Client: The target is a DUF6916 domain-containing protein from Burkholderiaceae.

Target sequence: MLSIPTHAELLEAIGQRFAFGTADGQTVDTVLVHAPSGIPMNERFVCYSATFELPAGVHLPQAVYRIGSPSGRAWDLLATPTRPTDDGRATLTVVVHSHADELANAAGSRNIT

Starting nanobody: EVQLVESGGRLVRTGGSLRLSCAASGFTFSEYVMGWFRQAPGKEREVVAAIGPGGSATTHASFVKGRFTISRDNAKNTVYLQMNSLKPEDTAVYYCAASERWSRLRVEGWSYWGQGTQVTVSS

The predicted pose of the binder on its target:
């Protein structure tokens, strides 16, 4: 099982709630608001990001979070504060820059020969 | 070029139903948030409903409370608005819009807009 989300599943989940687990054991509900493609270092890599909107008045620092998806998948990912939304909510952004072969293997339905 | 073309607007009686359609082209439809907006004469444009790229994340403005339902068919590059229990205050031009970002029922940040379709609800 790959330790990162795929771009397709992030796109599918835009608008849905993701749970961020903090180091002190609290859970913060976020909303995935954007998942744009990035520029990979070369053709063997993929790059994309996911930006999560926090509840009003809630702020979280850069850290590794346990991020749970609405489909029940979870990952430990570094998330960094980024520009707040237009209505002033804080955001956290995860950047994925991974070798394309690793993502293909994580698809879970492929047989490798 | 991006095109959003609404259709289905017409005159209906109070209590009636109507389905709007918006055909999209010129972008990867399945990667976009789609929305329906409306603007009555003399009023500001307001969001009616929005739907995420996968079709499972939806939100509806409180003033439509269970009467309107947004849906999409990614195979047909089309977004729909099913409008039931129509009231005279629903009379407006309805606009389809697209964004890469999820918005909390806000007008700001939508990248592409259609030309609109007129819905008129008579007493």

Consultant: Every structure here is predicted, and every verdict on binding is computed from those structures rather than measured.

Client: Numbering each chain sequentially, the first trial is E108->R in the binder's CDR3. What happens?

Consultant: The modelled interaction is essentially unchanged. Both glutamate and arginine only graze the target's D86. A positive charge near an aspartate sounds attractive, but the contact may be too marginal to matter in this setting. The starting sequence remains the working design.

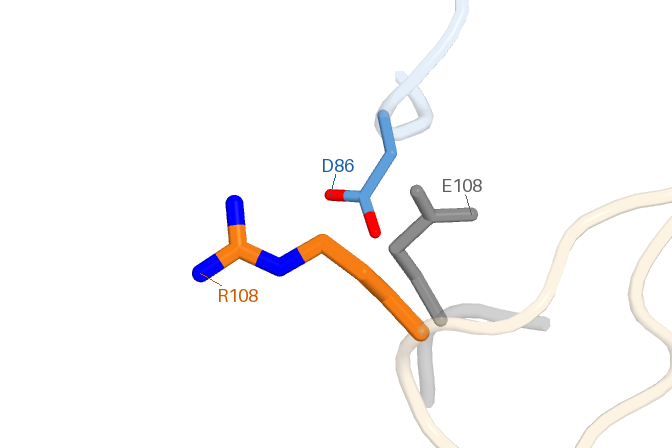
E108->R beside target D86, with the old side chain gray, the new one orange and target residues blue. Each close-up shows one of several predicted models, with close polar atoms joined by dashes; some don't hold up in repeat predictions, and the text doesn't count them.

Client: What about R101->Y, also in CDR3?

Consultant: The modelled strength stays about level, so the mutation is not kept. Arginine lies against the target's H34 and hydrogen-bonds to it, while tyrosine keeps the packing without the bond. That suggests the bond is dispensable when an aromatic ring covers the histidine.

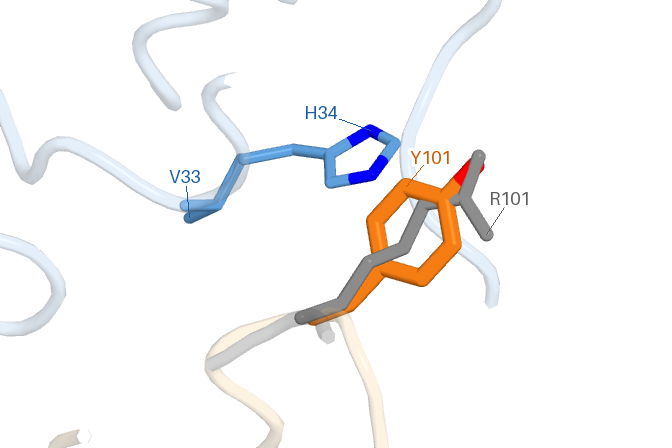
R101->Y with target V33 and H34.

Client: How does A57->L in CDR2 fare?

Consultant: It weakens the modelled interaction, and alanine stays. The small methyl group rests on the target's G15, where the lack of a side chain allows a close approach. The leucine variant cannot be placed reliably, so there are no new contacts to explain the loss.

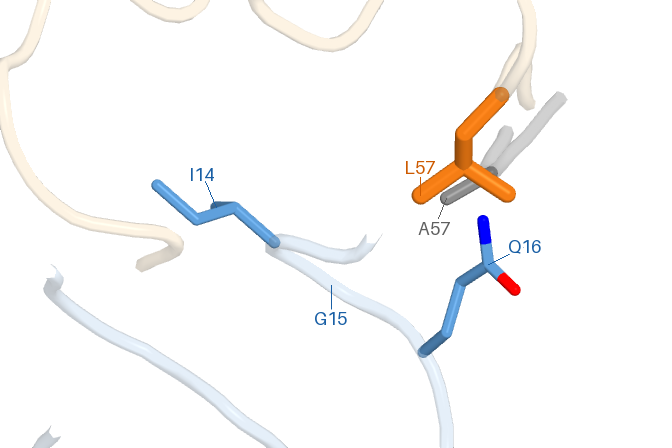
A57->L with target I14, G15 and Q16.

Client: And A57->Y + R106->Y, spanning CDR2 and CDR3?

Consultant: The modelled interaction gets much weaker, and the pair is dropped. In the working design, A57 sits on target G15 and R106 brushes the target's acidic D86 and D87. The variant has no dependable binding geometry. Added bulk or lost positive charge could be responsible, and this trial cannot separate them.

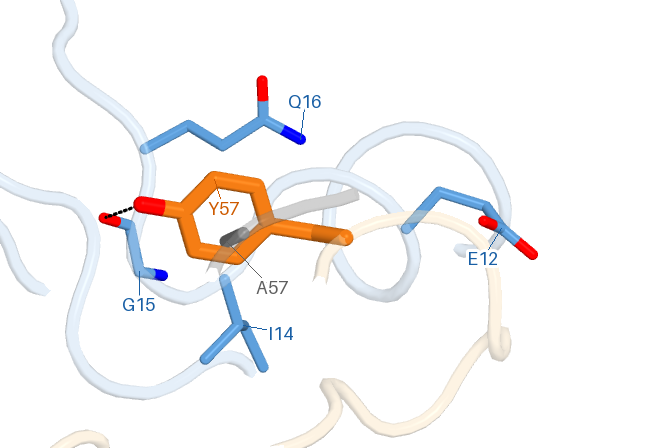
A57->Y with target E12, I14, G15 and Q16.

Client: What does G54->H do in CDR2?

Consultant: It makes the modelled interaction weaker, so glycine is retained. G54 only skims the target's E12, and with histidine the binder's placement becomes uncertain. Glycine can adopt backbone angles that other residues resist, which may matter directly after the binder's P53.

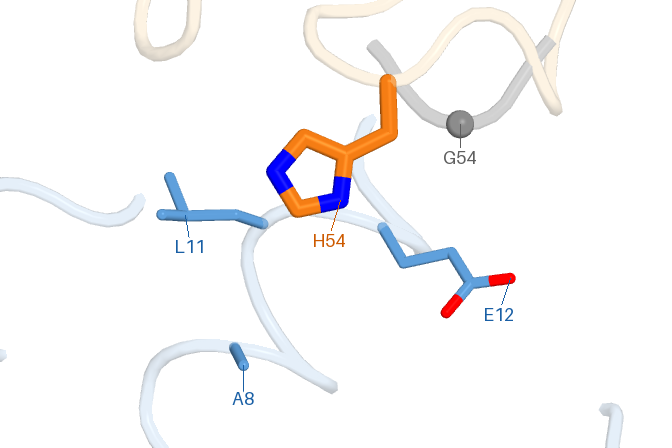
G54->H with target A8, L11 and E12.

Client: Suppose the trial is G52->V + R101->H, in CDR2 and CDR3.

Consultant: The modelled interaction weakens, and neither is adopted. Beforehand, G52 lightly touches target I14, while R101 packs and hydrogen-bonds with target H34. Afterward, no trustworthy arrangement emerges. Valine may crowd I14, but tolerance of tyrosine at 101 does not establish that histidine is harmless.

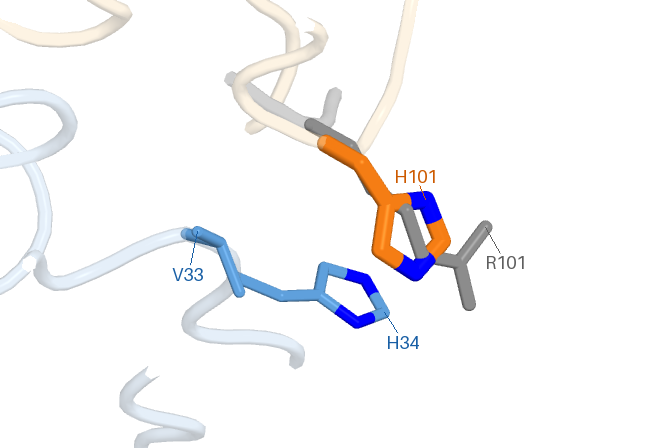
R101->H with target V33 and H34.

Client: Back at binder position 57, what comes of A57->F?

Consultant: There is no appreciable change in the modelled interaction. Phenylalanine keeps alanine's contact with target G15 and also reaches Q16, while the binder's S56 trades its hydrogen bond with target Q16 for one with E12. A large side chain can therefore fit, but with no net gain the working design stands.

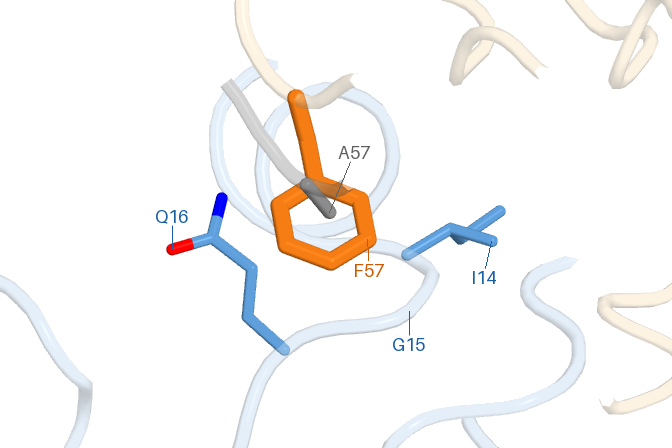
A57->F with target I14, G15 and Q16.

Client: And G54->I in the same loop?

Consultant: A weaker modelled interaction results, so it is set aside. Glycine's faint contact with target E12 gives way to an uncertain complex. Since both polar histidine and hydrophobic isoleucine lose ground here, the position probably depends on glycine's size or flexibility.

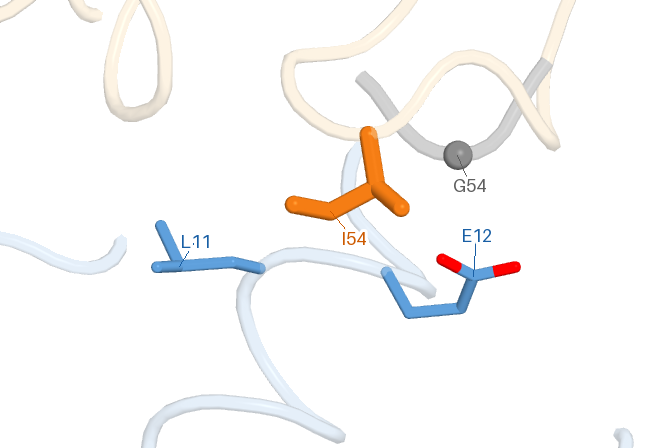
G54->I with target L11 and E12.

Client: What follows from W102->S in CDR3?

Consultant: The modelled interaction becomes far weaker, and tryptophan stays. W102 nestles against the target's G15 and V33, and its backbone hydrogen-bonds to the backbone of that valine. The serine variant has no reliable placement. Serine could in principle make the same backbone bond, so the large ring probably supplies packing that holds the loop against the target's strand.

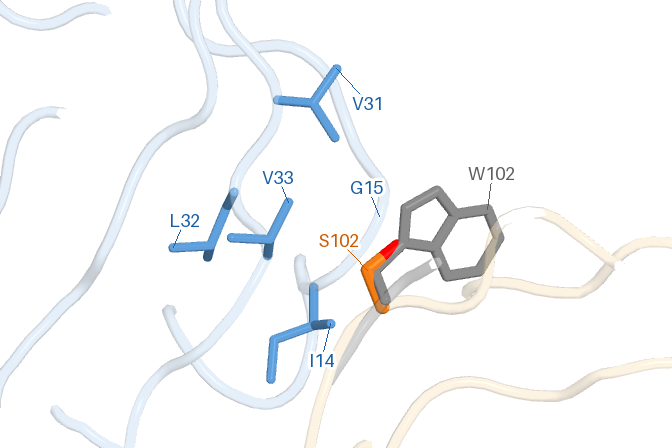
W102->S with target I14, G15, V31, L32 and V33.

Client: How about a charged residue in CDR2, A57->K?

Consultant: The modelled interaction holds roughly steady. Lysine extends alanine's packing from target G15 to Q16. The binder's S56 also gains hydrogen bonds to target E12, including its backbone, and W102 picks up target I14. Extra contacts do not guarantee a better prediction, and the mutation is not carried forward.

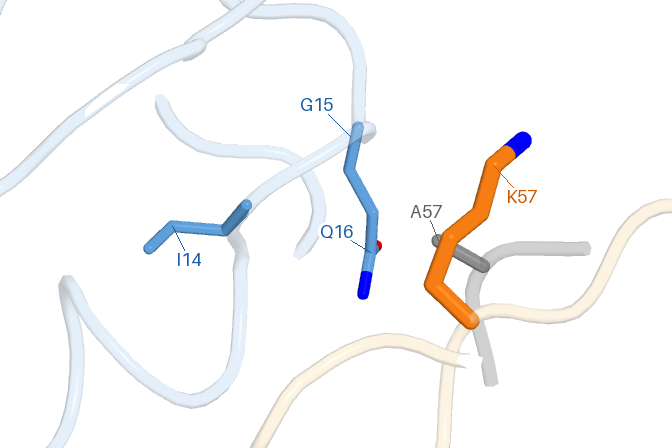
A57->K with target I14, G15 and Q16.

Client: What is the result of E100->H + E108->Y, both in CDR3?

Consultant: Together they weaken the modelled interaction and are discarded. E100 sits at the fringe of target I14, V33 and H34, and E108 at the fringe of target D86. Those light contacts do not explain the loss, and the variant's geometry is too uncertain to help.

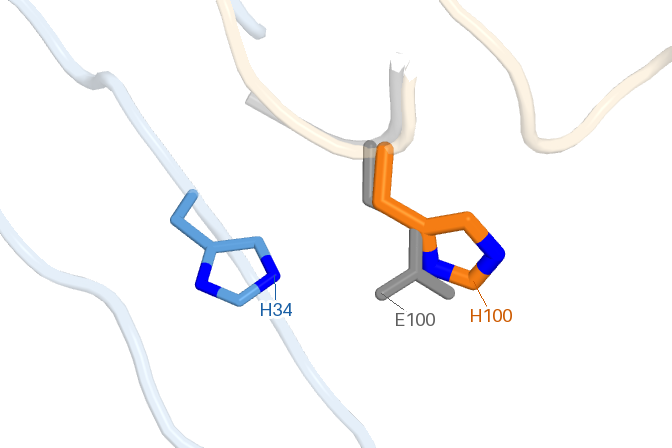
E100->H with target H34.

Client: And R104->Q in that loop?

Consultant: The modelled interaction gets weaker, so arginine remains. R104 forms a salt bridge with target E53 and lies against both E53 and the similarly charged R89. Neutral glutamine cannot form that bridge, which may be the cost in this design, though the variant has no dependable placement to confirm it.

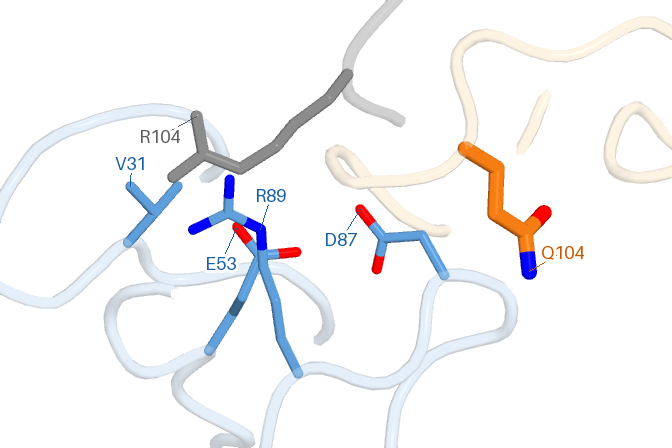
R104->Q overlaid on the working design's pose, with target V31, E53, D87 and R89.

Client: What happens with A57->L + E100->L, in CDR2 and CDR3?

Consultant: This pair leaves the modelled interaction weaker and is not kept. A57 originally meets target G15, and E100 grazes target I14, V33 and H34, but the new contacts cannot be read with confidence. A57->L is already unfavorable alone, so the trial says little about leucine at 100.

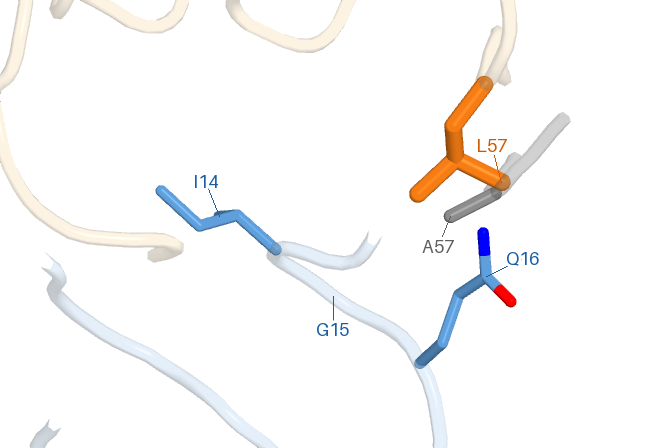
A57->L with target I14, G15 and Q16.

Client: How does V33->Y, in the binder's own CDR1, turn out?

Consultant: The modelled interaction weakens sharply, and valine is retained. It only just reaches the target's I14, and the tyrosine variant has no convincing arrangement. The binder's G52 and P53 also border I14, so there may be little room for a ring.

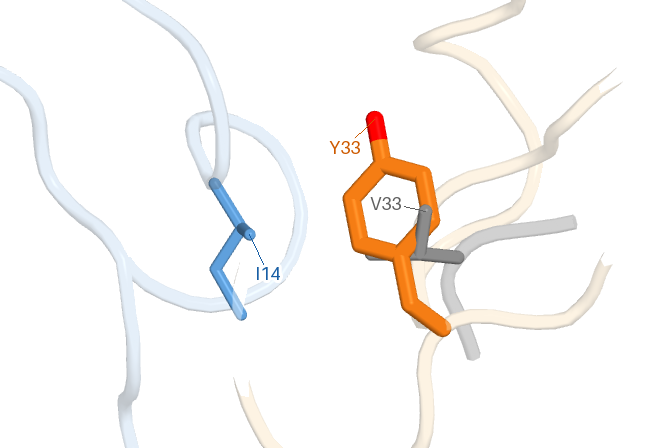
Binder V33->Y with target I14.

Client: What about A57->I in CDR2?

Consultant: It gives a much weaker modelled interaction, so alanine stays on target G15. The isoleucine variant cannot be positioned with confidence. Size alone is no explanation, because phenylalanine and lysine are tolerated. Shape may be: branched aliphatic side chains seem to fit poorly, especially isoleucine, which branches right beside the backbone.

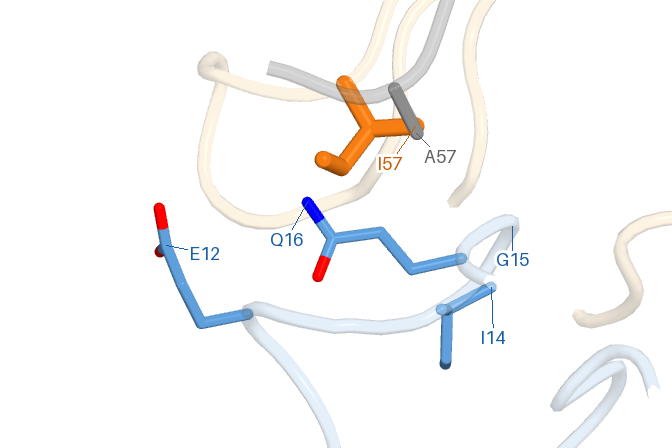
A57->I with target E12, I14, G15 and Q16.

Client: And G52->D + R104->K, across CDR2 and CDR3?

Consultant: The modelled interaction is far weaker, and both are rejected. G52 had been skimming target I14 and R104 pairing with target E53, while the variant's contacts are unresolved. Lysine preserves the charge, whereas aspartate brings a new one near a hydrophobic residue. That casts suspicion on aspartate, but neither mutation is isolated.

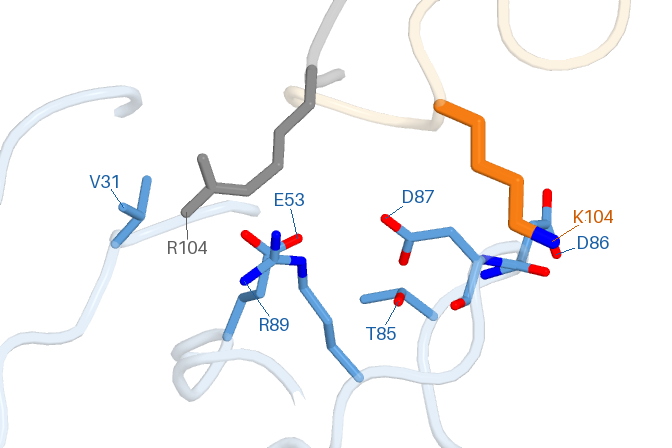
R104->K overlaid on the working design's pose, with target V31, E53, D87 and R89 among the residues drawn.

Client: What does S103->H in CDR3 do?

Consultant: The modelled interaction gets stronger, and H103 enters the working design. Neither serine nor histidine makes a consistent contact with the target, so the contacts do not explain the gain. An effect on loop shape beside the binder's W102 is one possibility.

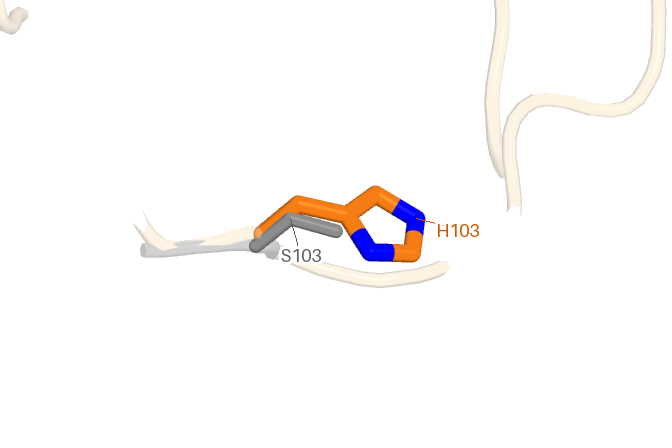
S103->H, with no target residue near enough to be drawn.

Client: With H103 in place, what comes of E108->R?

Consultant: This time it strengthens the modelled interaction, and the working design now carries H103 and R108. Glutamate has no persistent target contact in this background, while arginine just reaches target D86. Charge attraction may help. The same mutation made no real difference earlier, so its value appears to depend on the rest of the loop.

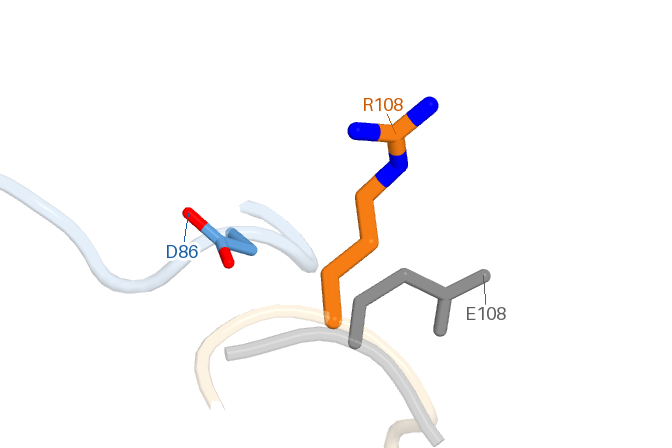
E108->R with target D86.

Client: On that design, how does S56->K + R104->G, in CDR2 and CDR3, fare?

Consultant: The modelled interaction grows stronger, and both are kept. Serine's hydrogen bond to target Q16 is replaced by lysine packing against it. Glycine makes no lasting target contact, giving up arginine's salt bridge to target E53 but also removing a positive charge from beside target R89.

Relief of repulsion is unlikely to be the whole story, since glutamine also removes that charge and was unfavorable in the starting design. Glycine may let the loop settle differently, or lysine may supply the gain. Neither can take the credit alone.

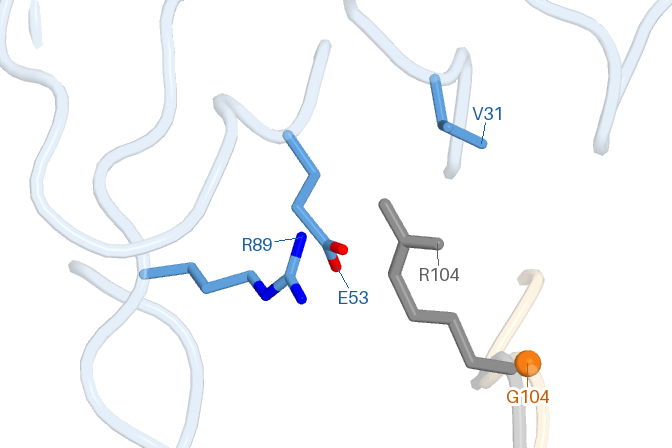
R104->G with target V31, E53 and R89.

Client: Which design is best overall?

Consultant: The one carrying S56->K + S103->H + R104->G + E108->R: EVQLVESGGRLVRTGGSLRLSCAASGFTFSEYVMGWFRQAPGKEREVVAAIGPGGKATTHASFVKGRFTISRDNAKNTVYLQMNSLKPEDTAVYYCAASERWHGLRVRGWSYWGQGTQVTVSS

Its modelled interaction is much stronger than the starting nanobody's, and its interface is predicted with confidence. Several unchanged binder residues do more than at the start. R106 forms salt bridges with target E53 and D87, though it lies near target R89. E100 hydrogen-bonds to target H34, W102 also reaches target V31, and A57 also meets target Q16.

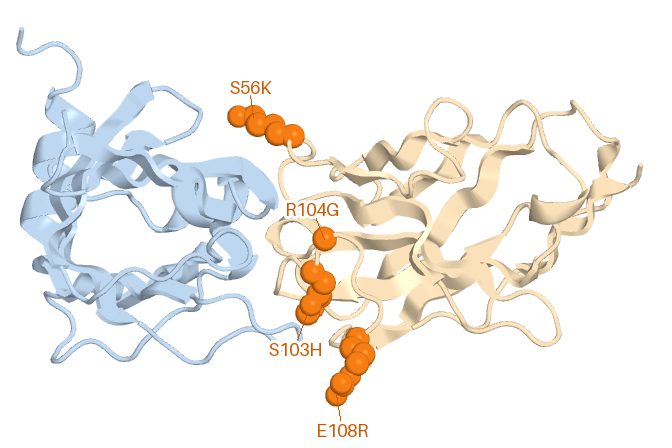
The whole final complex, with the target pale blue, the binder pale orange and side chains that differ from the start as orange spheres.

Client: So what does this target want from a binder?

Consultant: The predictions favor a large aromatic residue, tryptophan, at binder position 102, covering target G15, V31 and V33 and pairing with the V33 backbone. Next to it, the binder's E100 and R101 offer hydrogen bonds to target H34, although tyrosine is tolerated at 101. Arginines at binder positions 106 and 108 suit the target's acidic E53, D86 and D87. Histidine at 103 is favored for reasons the contacts leave open, and glycine at 104 is supported only together with lysine at 56.

In the other loops, the predictions favor close packing: binder E31 on target L11, P53 on target I14, and K56 and A57 along target G15 and Q16. They favor keeping binder G54 and V33, and probably G52, whose replacements appear only in pairs. They disfavor bulk at those positions, leucine or isoleucine at 57, and shrinking W102 to serine.